How do you hold on to a surface that is part exposed strand, part helix and part loop? The strand's backbone needs hydrogen-bond partners, the greasy side chains beside it need cover, and charged groups line the rim. That is the problem posed by our target, a MoaD family protein from Pseudomonas, and our binder is a nanobody. None of these binders has been made or tested, so all structures and binding effects are predictions.

Here is the target: MNIKLSGNLARFMGYAREMSIDVEPQDTVKSVILKIISLHPDLRAVVLDGQGQVKKSFLVSLNGEKLSVDSLDVNVNNHDELDVFTAIAGG

And here is the starting nanobody: QWQLVESGGGLVQAGGSLRLSCTASGFTVSRSNMGWYRQTAGNEREWVAFIKSDGEISYADSVEGRFTISRDNAKNTVYLQMNSLKPEDTAVYYCAAGVLDRERNIIHLYWGQGTPVTVSS

In silico complex, binder last:
């Protein structure tokens, strides 16, 4: 599975253009985001609200299709592409 | 191809010490961001410790002063030395790696299968 962090999150990518992870059968978009946070602990307060949900100021896209940040329990597979970025015009 | 294997878990009394090992194959730990996290039954993952490829180290507040992350580049291994253990430290401990693929400019994320630690009172 390929993941991009963009906008205000780009600083956590360093020089890399994306991340790659092997997902397990029960993995969801939410569980993958939590796995990324375990290797970038500063991301937790940036990305998650006080209830452990992805903040509404972020856009989440799976295979080019926008997901609601309230509905991230979508199962994923190793061929999926995930984008997490700020909702900023003009980019 | 790329693997992380944790070892060193077990049963220990409160106040005791335990050293976990994470041996990598297929990539070099000194060029990778490496971390430990732990998970209790049926609940949330907690990161524990992190060592960057440049040697920068950080710890979760709950373990700072008691746990030490280190690496041995000759053995391609990362360690977690756990001292002054408490029953609250009981969990399955996982090793994780972020590995830079220089040809593609991609970070590959890997996880070990976990090693259980039980701290009895």
């Amino acid at each position: 599975m390929n993941i991009k962090l963009s906008g205000n999150l780009a600083r956590f990518m360093g020089y890399a253009r994306e991340m790659s992870i092997d997902v397990e059968p029960q993995d969801t978009v939410k569980s993958v985001i939590l796995k990324i946070i375990s290797l970038h602990p500063d991301l937790r307060a940036v990305v998650l609200d006080g209830q452990g949900q992805v903040k509404k100021s972020f856009l989440v896209s799976l295979n080019g299709e926008k997901l609601s940040v309230d509905s991230l329990d979508v199962n994923v597979n190793n061929h999926d592409e995930l984008d997490v970025f700020t909702a900023i015009a003009g980019g | 191809q790329w693997q992380l294997v944790e070892s060193g878990g077990g049963l220990v009394q409160a106040g005791g010490s335990l050293r976990l090992s994470c041996t990598a194959s297929g990539f070099t730990v000194s060029r990778s961001n490496m971390g430990w996290y732990r998970q209790t039954a049926g609940n949330e993952r907690e990161w524990v410790a992190f060592i960057k490829s440049d040697g920068e180290i950080s710890y979760a507040d709950s373990v700072e002063g008691r746990f030490t992350i280190s690496r041995d580049n000759a053995k391609n291994t990362v360690y977690l030395q756990m001292n002054s253990l408490k029953p609250e430290d009981t969990a399955v401990y996982y090793c994780a790696a972020g590995v830079l693929d220089r040809e593609r400019n991609i970070i590959h994320l890997y996880w070990g299968q976990g090693t259980p630690v039980t701290v009895s009172s």

Numbering runs sequentially along each chain, not by an antibody scheme. The nanobody's CDR3 loop pairs with the target's strand, while its framework leans on the helix. Each candidate is compared with the baseline, our best design so far.

## Candidate 1

The L109->F variant is predicted to bind the target far worse. In CDR3, L109 makes a backbone hydrogen bond with target S20 and nestles against target M19, I21 and L39. With phenylalanine, no reliable binding pose emerges. The ring may be too bulky for this space between strand and helix.

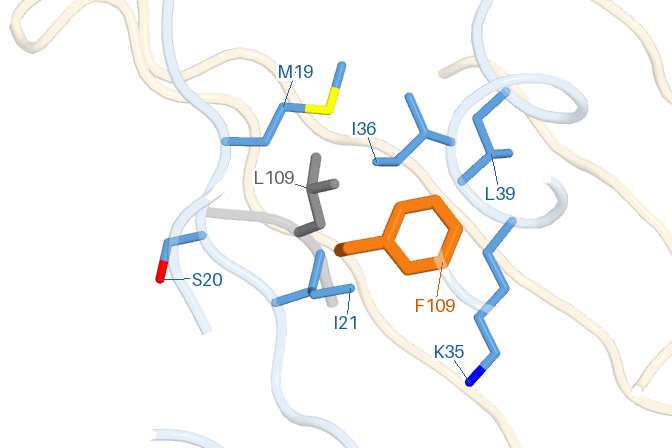
L109->F, with the old side chain gray, the new one orange, and target residues including M19, I21 and L39 blue. Only one of the repeated predictions is pictured each time, with dashes for its possible hydrogen bonds; the description keeps to bonds found in a majority of the models.

## Candidate 2

Basically, H108->T pushes predicted binding sharply downward. Binder H108 only grazes target S20, yet the variant cannot be placed with confidence. So faint a contact does not explain the loss.

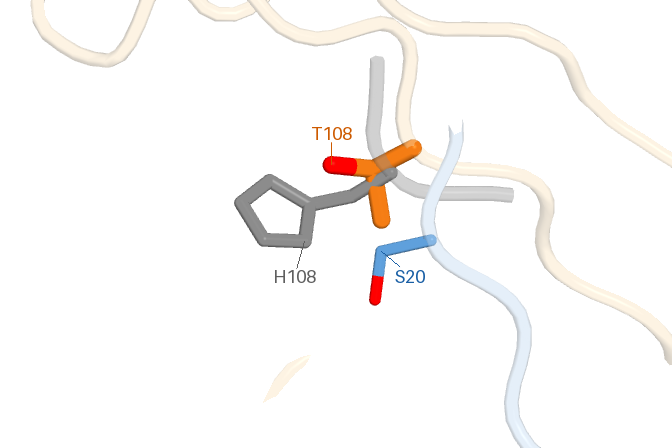
H108->T beside target S20.

## Candidate 3

Our note on L109->S reads: expected to be a far worse binder. No dependable pose remains. Serine has the backbone to pair with target S20, but is presumably too small and polar to cover target M19, I21 and L39 as leucine does.

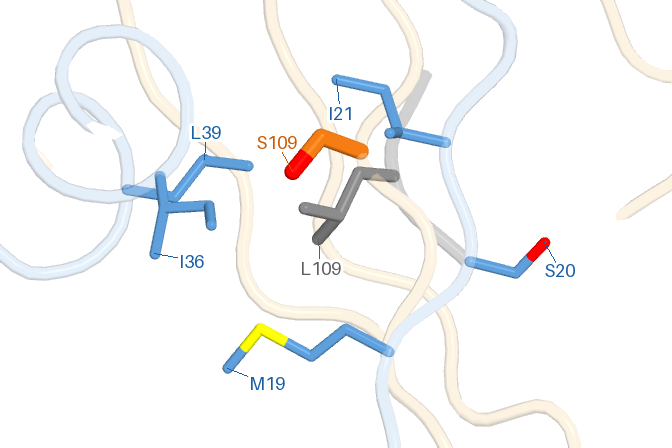
L109->S laid onto the baseline pose, near target M19, I21 and L39.

## Candidate 4

The N105->I variant is predicted to bind worse. In CDR3, N105 pairs backbone to backbone with target R17, and after the mutation the pose is uncertain. Perhaps isoleucine, branched close to the main chain, disfavors the loop shape that asparagine allows.

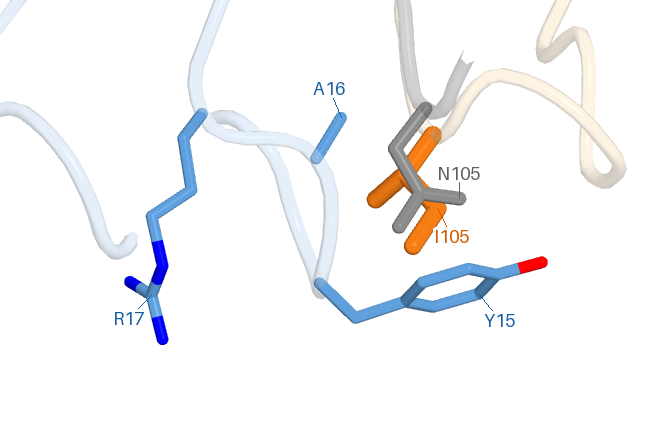
N105->I with target Y15, A16 and R17.

## Candidate 5

Together, T28->A, N105->P and H108->T push computed binding far downward, leaving no trustworthy pose. T28, in CDR1, has no stable target contact. Proline restricts the backbone and lacks an amide hydrogen, which could upset the pairing with target R17. But H108->T is damaging alone, so we cannot single out the proline.

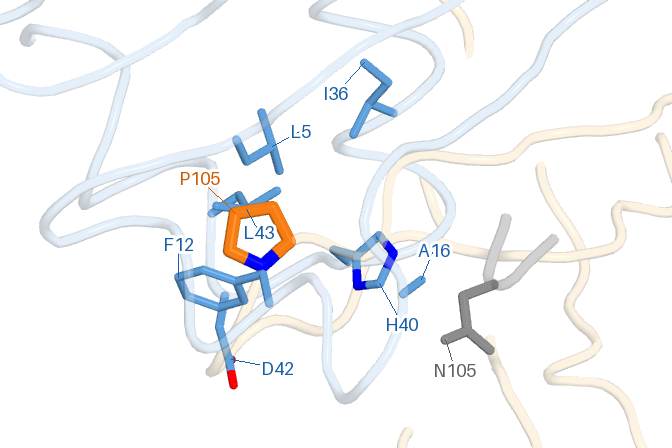
N105->P laid onto the baseline pose, with target residues including F12, A16 and H40.

## Candidate 6

For A97->L, N105->K and I106->K, the prediction is a much worse binder, with no settled pose. In the baseline, A97 brushes target L39, N105 bonds to target R17, and I106 rests on target R17, E18 and M19. Two lysines near that arginine might be repelled, though the three effects cannot be separated here.

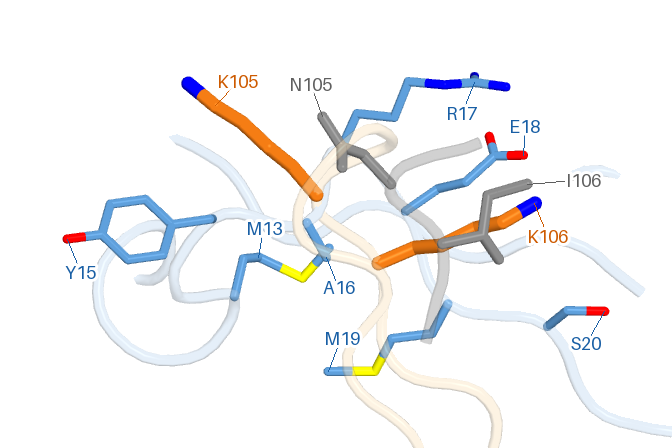
I106->K and N105->K laid onto the baseline pose, near target R17, E18 and M19.

## Candidate 7

The variant with I106->Y, I107->Y and L109->N is predicted to bind far worse, and its placement is unclear. All three sit along the paired strand, where binder I107 covers target A16 and M19 and bonds to the backbone of target E18 and S20. Two large rings and a polar amide may together spoil that fit.

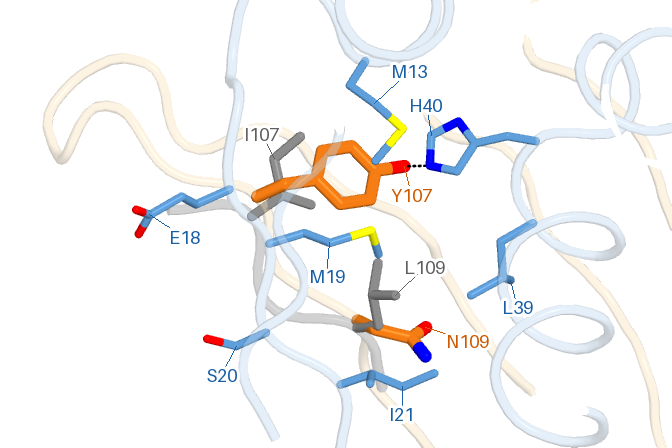
I107->Y and L109->N, with target residues including M19, S20 and I21.

## Candidate 8

On its own, I106->Y pushes predicted binding steeply downward. Isoleucine's packing against target R17, E18 and M19 gives way to an unresolved pose. Tyrosine may simply be the wrong shape here. This mutation could account for the previous result, so that result says little about its two companions.

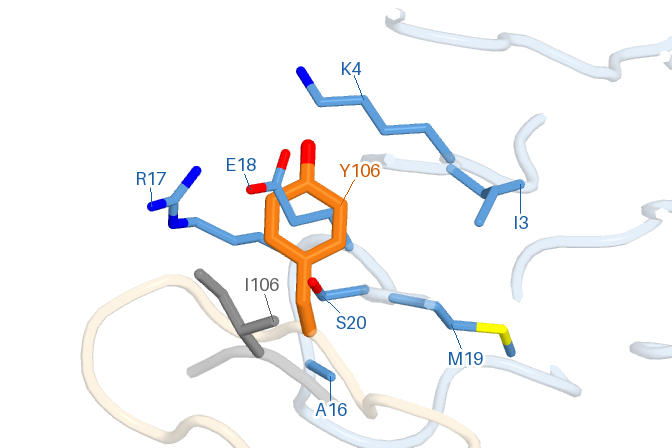
I106->Y laid onto the baseline pose, near target R17, E18 and M19.

## Candidate 9

Our note on L109->I reads: expected to be a better binder. Isoleucine keeps leucine's contacts with target M19, S20, I21 and L39, and also reaches target I36. The size is unchanged, so moving the branch probably improves the fit.

Elsewhere, binder Y37 gains a hydrogen bond to target S38's backbone and packing against target L39, while binder W47, A96 and R104 lose contacts. This becomes our baseline.

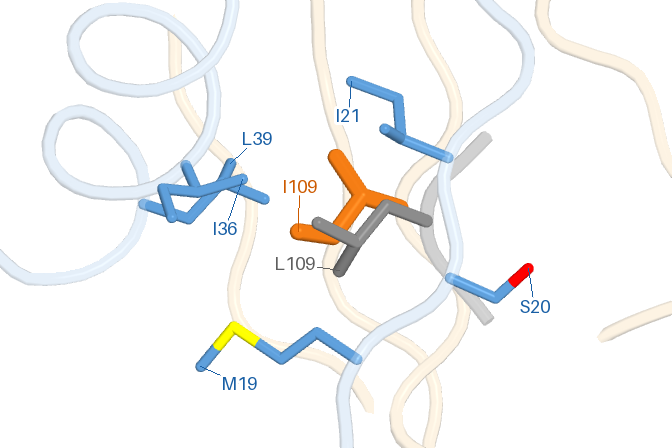
L109->I among target M19, S20, I21, I36 and L39.

## Candidate 10

The A97->L variant is predicted to bind far worse, with no convincing pose. A97, at the base of CDR3, hardly meets target L39, so that contact tells us little. A larger side chain might crowd the interface or displace the loop.

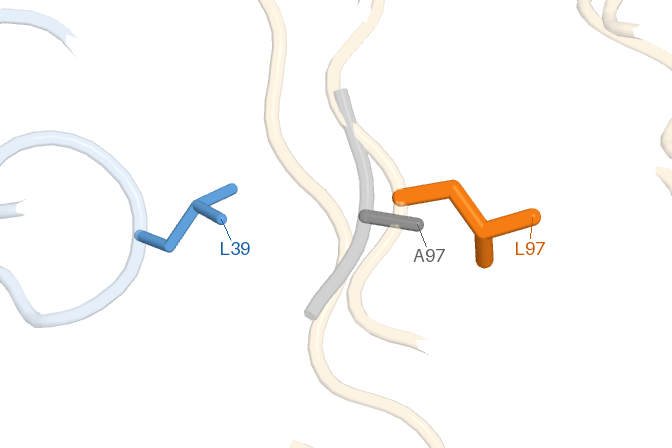
A97->L laid onto the baseline pose, beside target L39.

## Candidate 11

Basically, S58->E, I107->W and I109->R push modelled binding far downward, and the pose becomes unreliable. S58, in CDR2, only skims target P41. Binder I107, however, now lies against target M13, A16 and M19, and I109 sits between strand and helix. A bulky ring and a charge plausibly suit those greasy surroundings poorly, but none of these mutations is tried alone.

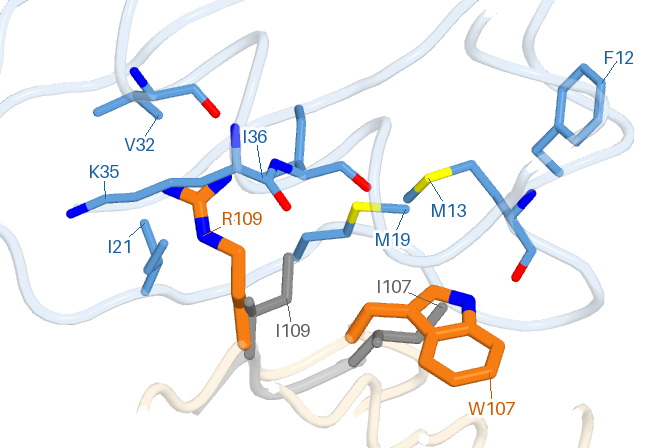
I109->R and I107->W laid onto the baseline pose, with target residues including M13, M19, I21 and I36.

## Candidate 12

For G98->S, the prediction is a better binder. Glycine at this CDR3 position lightly touches target L39, and serine also brushes target H40. Farther away, binder E44 forms a salt bridge with target R44, binder A96 regains target L39, and binder W111 bonds to target K35's backbone, although binder F50 and I106 lose some packing.

Serine may steady the loop while offering the histidine a small polar neighbor. We carry it forward with I109.

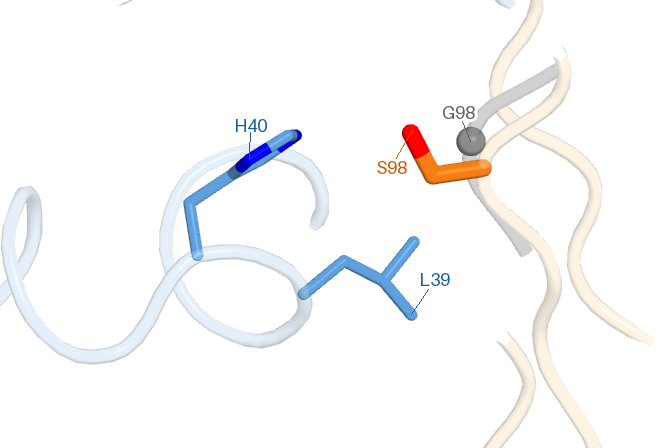
G98->S beside target L39 and H40.

## Candidate 13

The L100->F variant is predicted to bind about as well. In CDR3, leucine just reaches target A16, whereas phenylalanine lies against both Y15 and A16. Binder F50 regains target P41, but the new bonds from binder E44 and W111 disappear. The gains and losses may cancel, and we keep leucine.

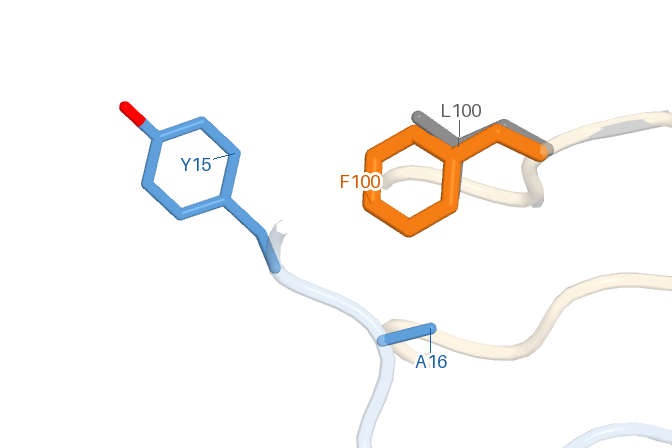
L100->F with target Y15 and A16.

## Candidate 14

Basically, S58->G moves predicted binding neither up nor down. Neither residue holds a lasting target contact. Elsewhere, binder N33, R45 and F50 gain interactions while binder E44, N105 and W111 lose some, apparently an even trade. The baseline stands.

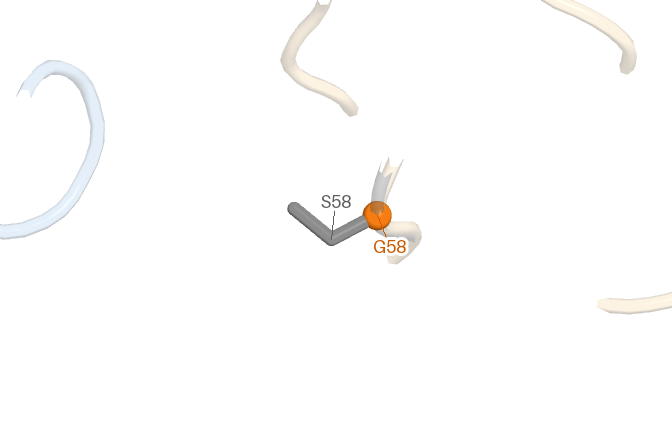
S58->G, with the old binder laid onto the new pose and no target residue close enough to draw.

## Candidate 15

Our note on I107->V reads: expected to be a worse binder. Valine keeps the backbone bonds to target E18 and S20 and still covers target M13 and M19, but loses target A16. Among other shifts, binder N105 loses its backbone bond to target R17. Isoleucine's extra carbon seems to help fill this space, and it stays.

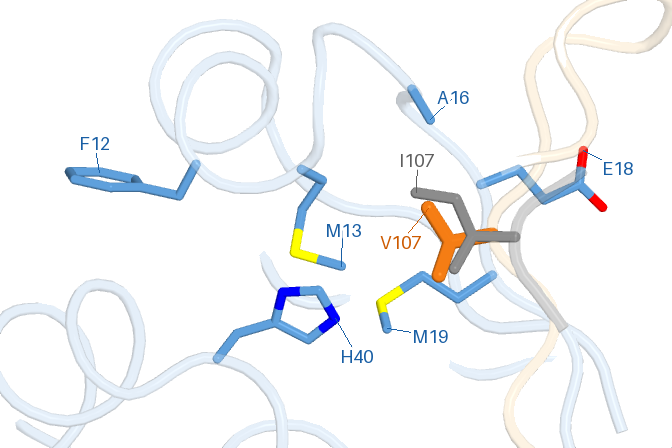
I107->V, with target residues including M13, A16 and M19.

## Candidate 16

The variant with I57->T, S58->G and V99->I is predicted to bind better. None of these positions, two in CDR2 and one in CDR3, consistently touches the target before or after, so the effect is presumably indirect.

Binder N33 gains a hydrogen bond to target L39's backbone, binder Y37 moves its bond from the backbone of target S38 to that of K35, and binder Q39 bonds to target E24. Binder R45 escapes the like charge of target K35, though binder E44 loses its salt bridge. S58->G alone is neutral and the others are never isolated, so credit goes to the combination. We keep all three.

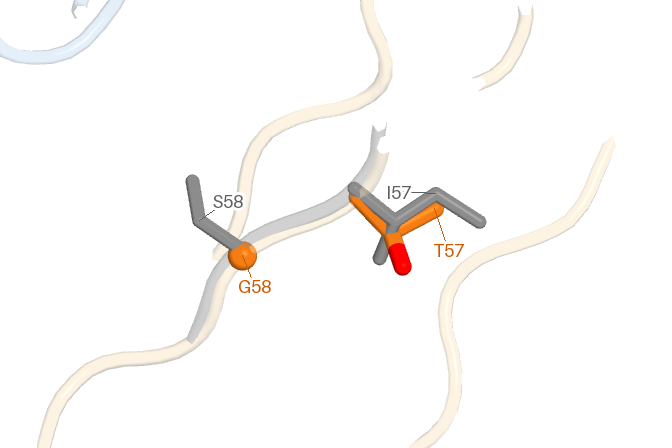
I57->T and S58->G, with the old binder laid onto the new pose and no target residue close enough to draw.

## What this target wants

The best design carries I57->T, S58->G, G98->S, V99->I and L109->I. It is predicted to bind far better than the starting nanobody, with a confidently modelled interface.

Here is its sequence: QWQLVESGGGLVQAGGSLRLSCTASGFTVSRSNMGWYRQTAGNEREWVAFIKSDGETGYADSVEGRFTISRDNAKNTVYLQMNSLKPEDTAVYYCAASILDRERNIIHIYWGQGTPVTVSS

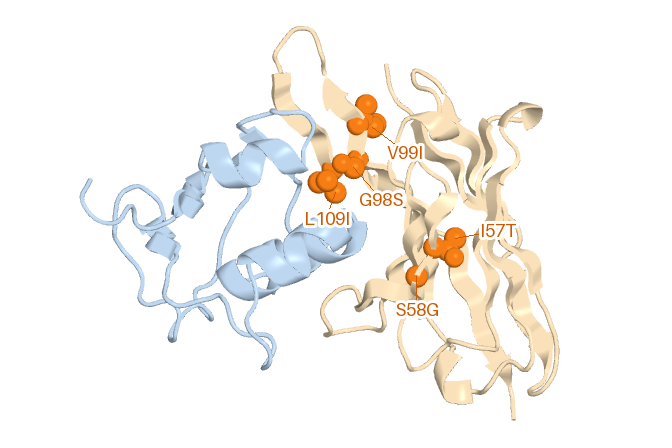
The whole final complex, with the target pale blue, the binder pale orange, and side chains that differ from the start as orange spheres.

The predictions favor a CDR3 that pairs with the backbone of target E18 and S20 through binder positions 107 and 109, and covers the surface around target M19 with aliphatic side chains. Of the residues tried, isoleucine does best at 106, 107 and 109. At binder position 98 they favor serine, which in the final model hydrogen-bonds to target H40.

Around that core, the binder's aromatic Y37, W47 and F50 cover the helical surface. Polar partners complete the rim: binder N33 meets the backbone of target L39, binder Q39 and R45 meet target E24, and binder K52 meets target D42. These supporting positions are never mutated, so their roles rest on modelled contacts alone.

The predictions argue against a ring at binder position 106 or 109, serine at 109, a shorter side chain at 107 and added bulk at 97. They also favor keeping binder N105 and H108, however modest their contacts look.